Sequence edits to a nanobody directed at a Chryseobacterium GIY-YIG nuclease family protein

The target is a GIY-YIG nuclease family protein from Chryseobacterium: MIAVFFMYYIYILYSESANQFYIGYTEHPGERLLKHNHQENFNTFTKKFRPWKMAALFEVSAEKSKAIKIEKFIKKQKSRNLLKMLCDENYKPTDFSAQLVRVQNLRD

The starting nanobody, numbered sequentially like the target, is: QVQLVESVGGLVQPGDSLRLSCAASGPTFSILTLAWFRQVPGKEREFVSHINEVGLPFYADSVEGRFTISRDSAKRTVYLQMNTLAPEDTAAYYCAAKRRRNARSNLPENYASWGQGTLVTVSS

Structure prediction before any mutation:
């Protein structure tokens, strides 16, 4: 059997009106985007800069701990330029982010 | 498909600015990546800039800091503000569009729709 498994994603949101990025991880990218845009008391930072769009999405692992580790590493860089480059589908990562597998169709 | 029409280019002096616009017609503006390419006769089309459907702009190294791409969804228009123009910027400029799912590179063959091009000449 090719198992239908849990997959943890790293996602980057962009708010055009606020020119802001947000990075997180989730099993359910579509649902998570709706929470950031609509759910009361979900995230005080993202609530301030609504609306958000999914600017990049990456498959990471069935292991939550790996997604957390990569997300924390990217956050630790405190680099707006890194987040922006990760949102460019033409960017070829050459460091720790090279282990990210970009999801090509964010939504048709 | 999407039809693209560029504004009139121009003849300018080194150091001048020029703004190009490209009006898009068709139903899918909101999901497009919009780009500018340029071409000097005898050479291949060169990527200049693109802006994706979420509004993030990206630039070729040769123009970053001097050129600014933007989009206006209400007017269905993409713009290229070109500052500090130099003779090396002389080219035919083309507006182009693709859907993000064809987004593996900035190569011209990945863009499905093209404008007719507009000439920008920077005197030497």
């Amino acid at each position: 059997m090719i198992a239908v498994f849990f997959m943890y994603y790293i996602y980057i949101l962009y708010s055009e009106s606020a020119n802001q990025f947000y990075i997180g991880y989730t099993e359910h990218p579509g649902e998570r985007l709706l929470k950031h845009n609509h759910q009361e008391n979900f995230n005080t930072f993202t609530k301030k800069f609504r609306p958000w769009k999914m600017a990049a999405l990456f498959e990471v692992s069935a292991e939550k701990s790996k997604a957390i580790k990569i997300e924390k590493f990217i956050k630790k860089q405190k680099s707006r330029n890194l987040l922006k480059m990760l949102c460019d589908e033409n960017y070829k990562p050459t460091d720790f982010s090279a282990q990210l597998v970009r999801v090509q169709n964010l939504r048709d | 498909q999407v039809q693209l029409v560029e504004s009139v280019g121009g003849l300018v002096q080194p150091g001048d600015s020029l703004r190009l616009s490209c009006a898009a017609s068709g139903p899918t503006f909101s999901i497009l990546t919009l780009a500018w390419f340029r071409q000097v006769p005898g050479k291949e089309r060169e990527f200049v800039s693109h802006i994706n459907e979420v509004g993030l702009p990206f630039y070729a190294d040769s123009v970053e800091g001097r050129f600014t791409i933007s989009r206006d969804s209400a007017k269905r228009t993409v713009y290229l503000q070109m500052n500090t123009l130099a003779p090396e910027d002389t080219a035919a400029y083309y507006c182009a569009a693709k859907r993000r799912r064809n987004a593996r590179s900035n190569l011209p063959e990945n863009y499905a729709s093209w404008g007719q091009g507009t000439l920008v000449t920077v005197s030497s």

All structures here are computed rather than measured, so every effect on binding is a prediction.

1. The first mutant changes binder glycine 55 to asparagine in CDR2 and asparagine 106 to proline in CDR3. The glycine grazes target Tyr14 and Glu16, and the original asparagine hydrogen-bonds to target Asn90. The modelled interface holds level, and the starting design remains the baseline. Binder Asn55 gains a hydrogen bond to target Glu16 while Pro106 merely rests against target Asn90, so gain and loss may cancel.

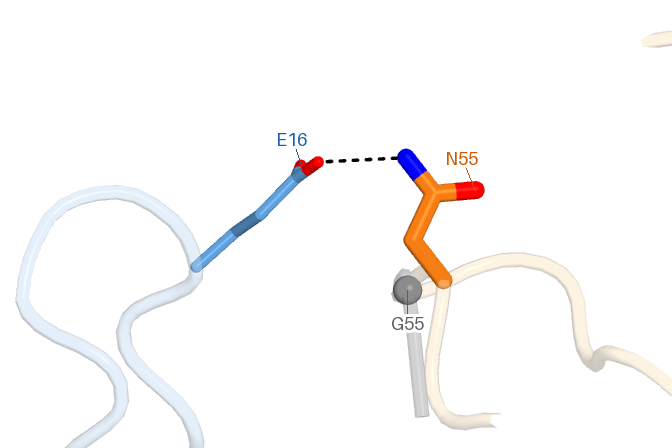
Glycine 55 to asparagine, with the old residue in gray, the new side chain in orange and target Glu16 in blue. Dashes in these pictures mark polar contacts in a single prediction; the text counts only contacts that most of the models share.

2. Histidine 50 to leucine, glycine 55 to arginine and serine 105 to leucine come next. The histidine, in CDR2, brushes target Asp88 and Asn90, the glycine lies near target Tyr14 and Glu16, and the serine's backbone hydrogen-bonds to target Asn90. The modelled interface deteriorates sharply. No reliable binding arrangement emerges, so contacts cannot identify the cause.

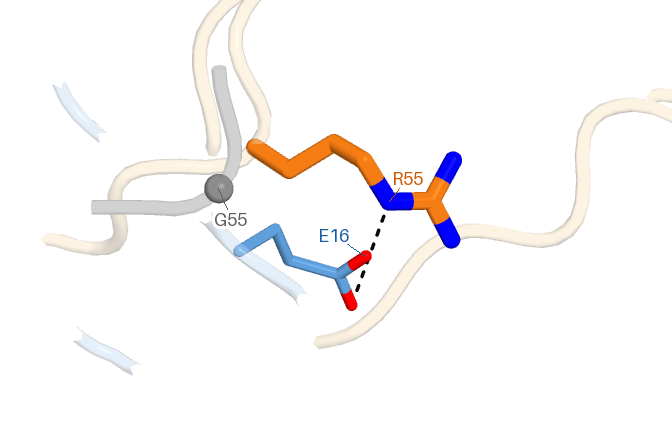
Glycine 55 to arginine, shown with target Glu16.

3. This mutant changes isoleucine 31 to glutamate in CDR1 and glutamate 53 to tyrosine in CDR2. The isoleucine has no lasting partner, and the original glutamate only skims target Lys53. The modelled interface improves, and both edits enter the baseline. Binder Tyr53 lies against target Lys53, bonds to it through its own backbone, and hydrogen-bonds to the backbone of target Met54. CDR3 also gains backbone bonds to target Gln104 and Leu106. Since binder Glu31 remains unengaged, the likelier contributor is the tyrosine, whose ring suits lysine's hydrocarbon stem.

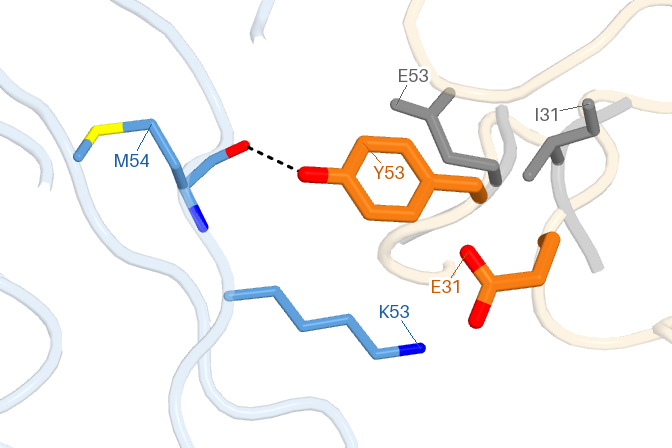
Glutamate 53 to tyrosine and isoleucine 31 to glutamate, with target Lys53 and Met54.

4. Proline 57 to tyrosine in CDR2 accompanies arginine 100 to threonine in CDR3. The proline's backbone hydrogen-bonds to target Lys84, and the arginine forms a salt bridge with target Asp108. Against the baseline, the modelled interface deteriorates. Binder Tyr57 keeps the backbone bond, but Thr100 has no stable partner. The shorter reach of threonine may be responsible, though the added ring could also matter.

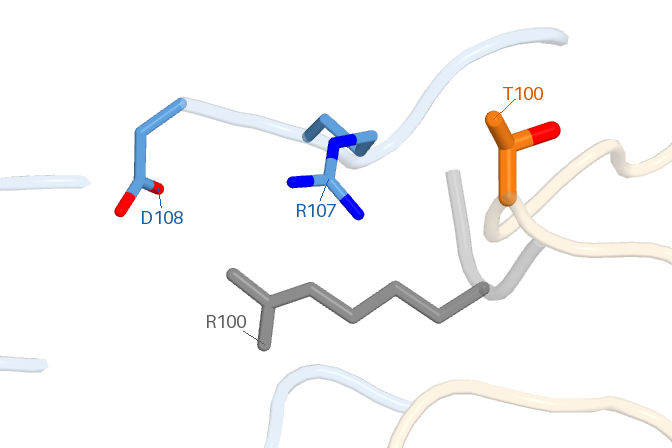
Arginine 100 to threonine, with target Arg107 and Asp108.

5. Within CDR3, the edits are asparagine 102 to glycine and alanine 103 to leucine. The asparagine brushes target Glu89 and Gln104, while the alanine rests on that glutamine and pairs with its backbone. The modelled interface improves, making this mutant the baseline. Binder Leu103 still contacts target Gln104, without the backbone pairing, and new backbone bonds join binder Arg101 and Ser105 to target Asn105 and Asn90, respectively. Glycine's flexibility may let the loop settle better, even though binder Arg100 loses its salt bridge.

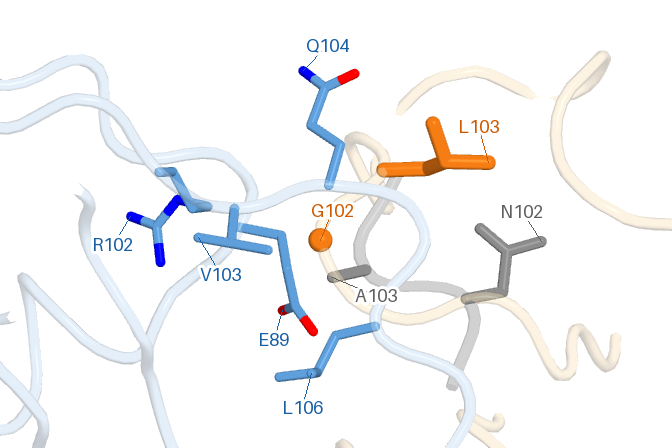
Alanine 103 to leucine and asparagine 102 to glycine, with target Glu89, Arg102, Val103 and Gln104.

6. The next mutant combines histidine 50 to arginine, asparagine 52 to histidine and arginine 100 to serine. In the baseline, binder His50 hydrogen-bonds to target Glu89, Asn52 grazes target Cys87 and Glu89, and Arg100 grazes target Asn105. The modelled interface deteriorates. Although binder Arg50 forms a salt bridge with target Asp88 and His52 bonds to target Glu89, Ser100 is unengaged. Packing on target Lys53 and backbone bonds to target Asn105 and Asn90 disappear, probably outweighing the gains.

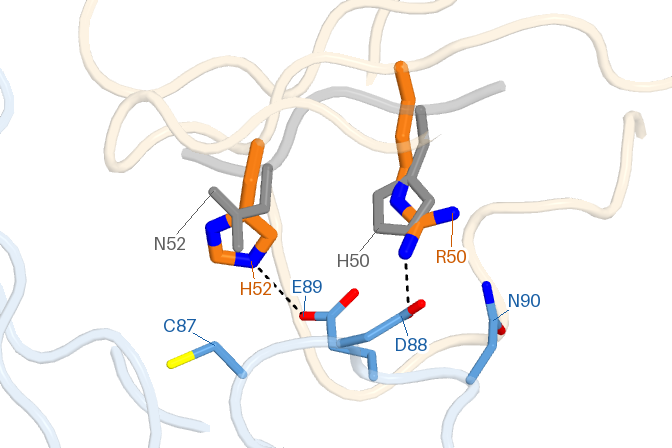
Histidine 50 to arginine and asparagine 52 to histidine, with target Cys87, Asp88, Glu89 and Asn90.

7. Leucine 56 to tyrosine and phenylalanine 58 to leucine both alter CDR2. The original leucine sits against target Tyr14, Phe21 and Cys87, and the phenylalanine against target Lys84, Cys87 and Asp88. A large deterioration of the modelled interface follows, and the nanobody cannot be placed with confidence. The largely hydrophobic patch may not accommodate tyrosine's size and hydroxyl, or it may need the flat ring at binder position 58.

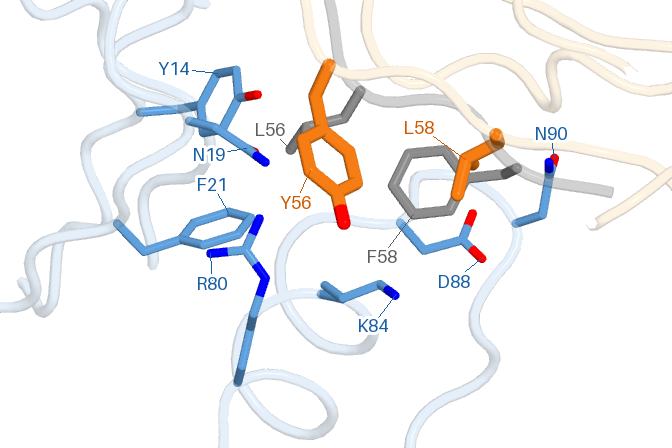
Leucine 56 to tyrosine and phenylalanine 58 to leucine, with target Tyr14, Phe21, Lys84 and Asp88.

8. Serine 30 to arginine in CDR1 is paired with tyrosine 53 to leucine. The serine just reaches target Lys53, whereas the tyrosine lies against it and bonds to target Met54. Here the modelled interface deteriorates. Binder Leu53 hardly meets the lysine and lacks the hydrogen bond, Arg30 brings a like charge near that lysine, and contacts elsewhere lapse. Both lost packing and repulsion plausibly contribute.

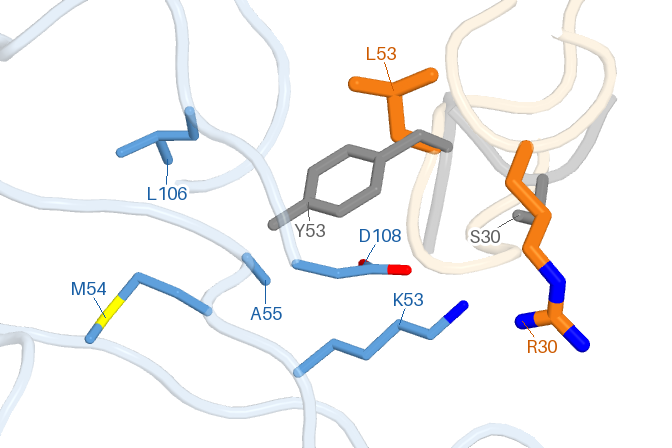
Tyrosine 53 to leucine and serine 30 to arginine, with target Lys53 and Met54.

9. This mutant carries asparagine 52 to threonine, proline 57 to glycine and arginine 100 to isoleucine. The asparagine skims target Cys87 and Glu89, the proline's backbone bonds to target Lys84, and the arginine brushes target Asn105. The modelled interface improves, and all three edits join the baseline. Binder Ile100 nestles against target Asn105 and Leu106, while Thr52 and Gly57 make only marginal contact. Target Glu89 trades its bond to binder His50 for a salt bridge with binder Lys98 and a bond to the backbone of binder Gly102. The nonpolar packing and this rearrangement probably help, but no edit is isolated.

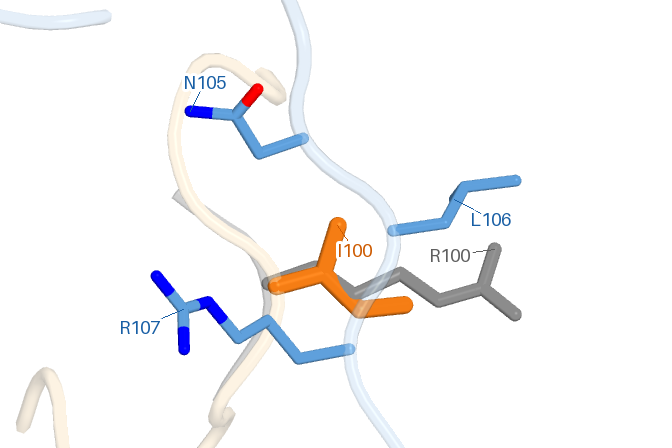
Arginine 100 to isoleucine, with target Asn105, Leu106 and Arg107.

10. Tyrosine 53 to tryptophan, leucine 56 to isoleucine and glycine 102 to asparagine are made together. The tyrosine engages target Lys53 and Met54, the leucine contacts target Tyr14, Phe21, Lys84 and Cys87, and the glycine bonds to target Glu89. The modelled interface deteriorates markedly. Binder Ile56 keeps the same partners, Trp53 contacts target Lys53 and Asp108, and Asn102 replaces binder Leu103 against target Gln104. The edited residues' bonds to target Met54 and Glu89 vanish, which may explain the decline.

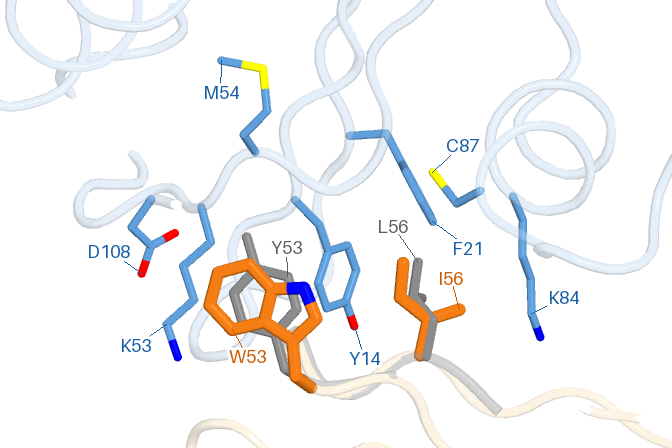
Leucine 56 to isoleucine and tyrosine 53 to tryptophan, with target Tyr14, Phe21, Lys53 and Met54.

11. Valine 54 to glycine is combined with leucine 56 to isoleucine. The valine rests on target Tyr14, Lys53 and Ala55, and the leucine on the adjoining patch around target Phe21. The modelled interface deteriorates steeply. Binder Gly54 only skims the surface, suggesting a cost from lost hydrophobic packing. Binder Ile56 again retains its partners, but its presence in two poor mutants leaves its different branching under suspicion.

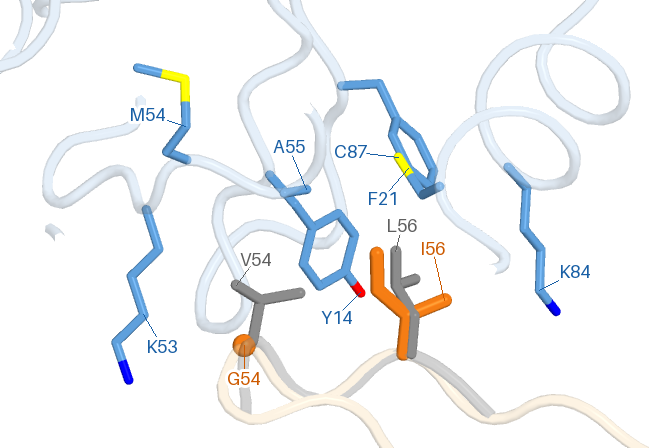
Leucine 56 to isoleucine and valine 54 to glycine, with target Tyr14, Phe21, Lys53 and Ala55.

12. The edits are leucine 56 to phenylalanine and, in CDR3, arginine 99 to leucine. The original leucine occupies the patch at target Tyr14 and Phe21, and the arginine leans on target Asp108. Deterioration of the modelled interface is severe, with no dependable placement of the binder. Crowding by phenylalanine is plausible, although the arginine's removal cannot be separated from it.

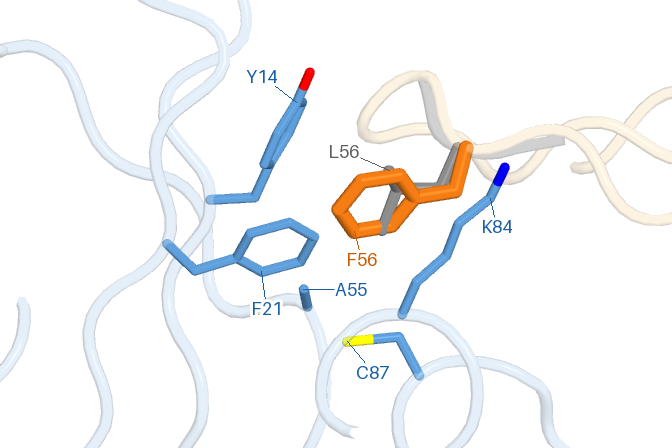
Leucine 56 to phenylalanine, with target Tyr14, Phe21, Lys84 and Cys87.

13. CDR2 receives tyrosine 53 to glutamine, valine 54 to tyrosine and phenylalanine 58 to asparagine. Between them, the first two original residues contact target Tyr14, Lys53, Met54 and Ala55, and the third covers target Lys84, Cys87 and Asp88. The modelled interface deteriorates greatly, and the geometry of the complex becomes uncertain. Exchanging two rings for polar amides while enlarging the valine probably disrupts the loop's fit.

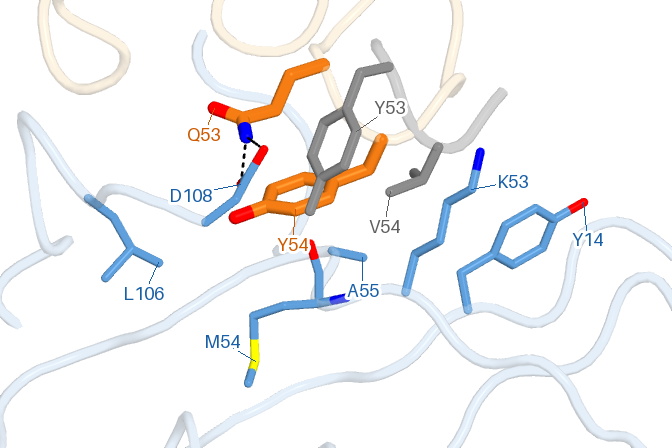
Valine 54 to tyrosine and tyrosine 53 to glutamine, with target Tyr14, Lys53, Met54 and Ala55.

14. Glycine 57 to alanine comes with asparagine 106 to serine. The glycine grazes target Lys84, and the asparagine meets target Asn90 through packing and a backbone bond. The modelled interface is about as good as before, so the baseline stands. Binder Ala57 makes a backbone bond to target Lys84, and Ser106 bonds to target Asn90 through both backbone and side chain. These small residues seem to be tolerated together.

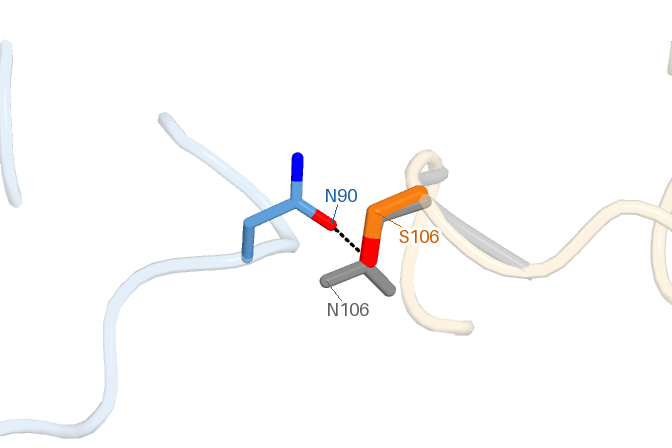
Asparagine 106 to serine, with target Asn90.

15. This mutant changes tyrosine 53 to tryptophan, arginine 99 to serine and glycine 102 to glutamate. The tyrosine's target partners are Lys53 and Met54, the arginine's is Asp108, and the glycine's is Glu89. The modelled interface deteriorates substantially. Binder Trp53 contacts target Lys53, Leu106 and Arg107 but loses the Met54 bond, and neither Ser99 nor Glu102 of the binder holds a contact. Target Glu89 finds new partners but loses binder Lys98 and Ser105, perhaps because the added negative charge displaces the loop.

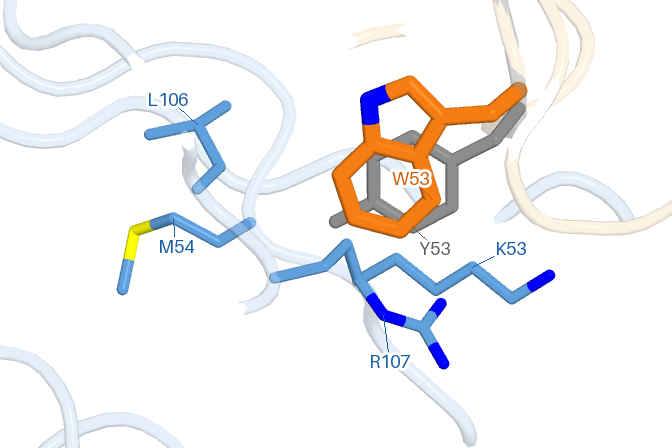
Tyrosine 53 to tryptophan, with target Lys53, Met54, Leu106 and Arg107.

16. Threonine 33 to leucine in CDR1 accompanies a reversion, glycine 57 to proline. The old residues lightly touch target Glu89 and Lys84, respectively. The modelled interface deteriorates sharply. Binder Pro57 regains its backbone bond and Leu33 presses against target Glu89, which loses its salt bridge. Binder Tyr53 and Phe58 also lose packing. A nonpolar group beside the carboxylate, a stiffer CDR2, or both may be responsible.

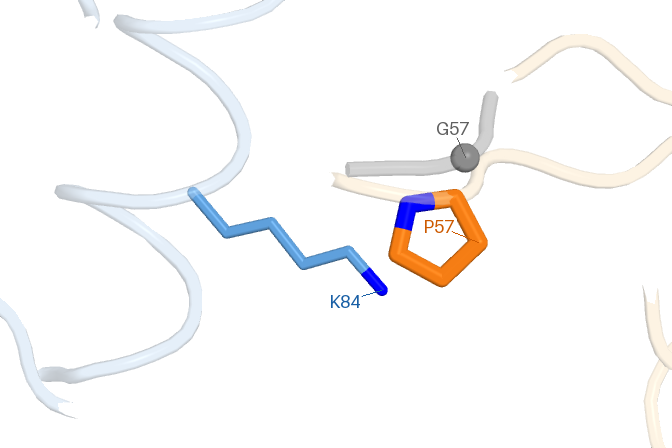
Glycine 57 to proline, with target Lys84.

17. Leucine 56 to tryptophan, glycine 57 to tyrosine and arginine 101 to tyrosine each introduce an aromatic residue. The leucine sits on the patch around target Phe21, the glycine brushes target Lys84, and the arginine pairs backbones with target Asn105 while lying near the like charge of target Arg107. The result is a large deterioration of the modelled interface. No trustworthy arrangement is found, so excess bulk in CDR2 is only a possible explanation.

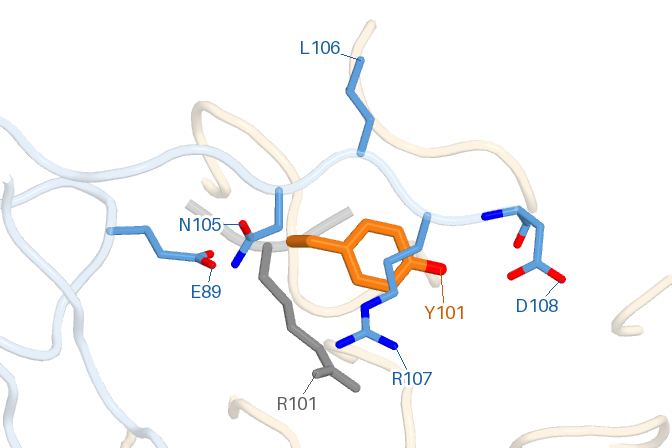
Arginine 101 to tyrosine, laid onto the baseline's pose, with target Asn105, Leu106 and Arg107.

18. Phenylalanine 58 to tryptophan is paired with asparagine 106 to glutamine. The phenylalanine covers target Lys84, Cys87 and Asp88, and the asparagine engages target Asn90. The modelled interface deteriorates markedly. Binder Trp58 no longer contacts target Cys87, Gln106 disengages, and binder Lys98 and Arg101 lose their bonds to the target. Both edits preserve chemical character, which suggests that added size is the difficulty.

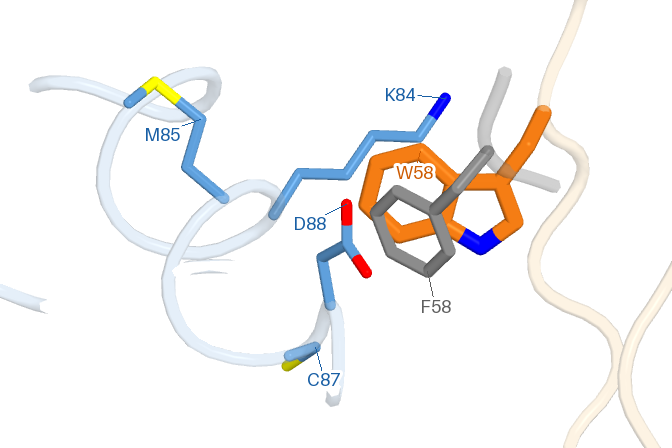
Phenylalanine 58 to tryptophan, with target Lys84, Met85, Cys87 and Asp88.

The best design overall is mutant 9, which also carries the edits of mutants 3 and 5. Its modelled interface is confidently predicted and greatly improved over the start.

Its sequence is: QVQLVESVGGLVQPGDSLRLSCAASGPTFSELTLAWFRQVPGKEREFVSHITYVGLGFYADSVEGRFTISRDSAKRTVYLQMNTLAPEDTAAYYCAAKRIRGLRSNLPENYASWGQGTLVTVSS

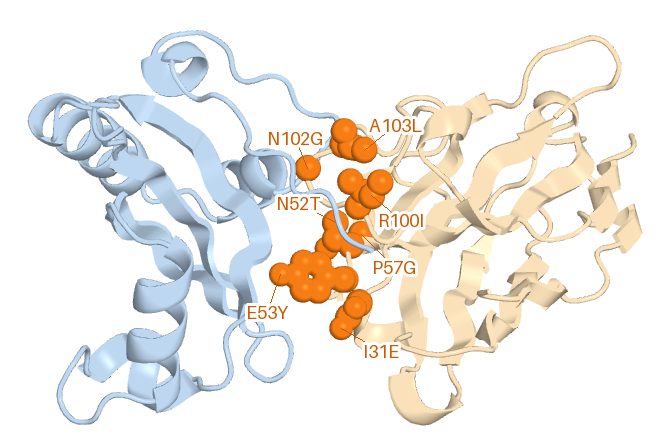
The final complex, with the target pale blue, the binder pale orange and side chains that differ from the start as orange spheres.

The predictions favor a closely fitted, largely hydrophobic CDR2. Binder Tyr53 offers a ring to target Lys53 and a hydroxyl to the backbone of target Met54. Binder Val54 and Leu56 supply aliphatic side chains for the surface around target Tyr14, and binder Phe58 lays a ring across target Lys84, Cys87 and Asp88. Glycine or alanine appears preferable at binder position 57.

In CDR3, the models favor a positive Lys98 and a flexible Gly102 facing target Glu89, and compact polar residues at positions 105 and 106 facing target Asn90. Along the target's C-terminal stretch, they favor nonpolar binder Ile100 and Leu103, supported by the packing of binder Arg99 and the backbone pairing of binder Arg101.

Because every mutant combines edits, these assignments remain inferences. Within that limit, the predictions argue against replacing binder Tyr53, Val54, Leu56 or Phe58, even with close relatives, against adding like charges near target Lys53 or Glu89, and against gaining a local contact at the expense of the fit of both loops.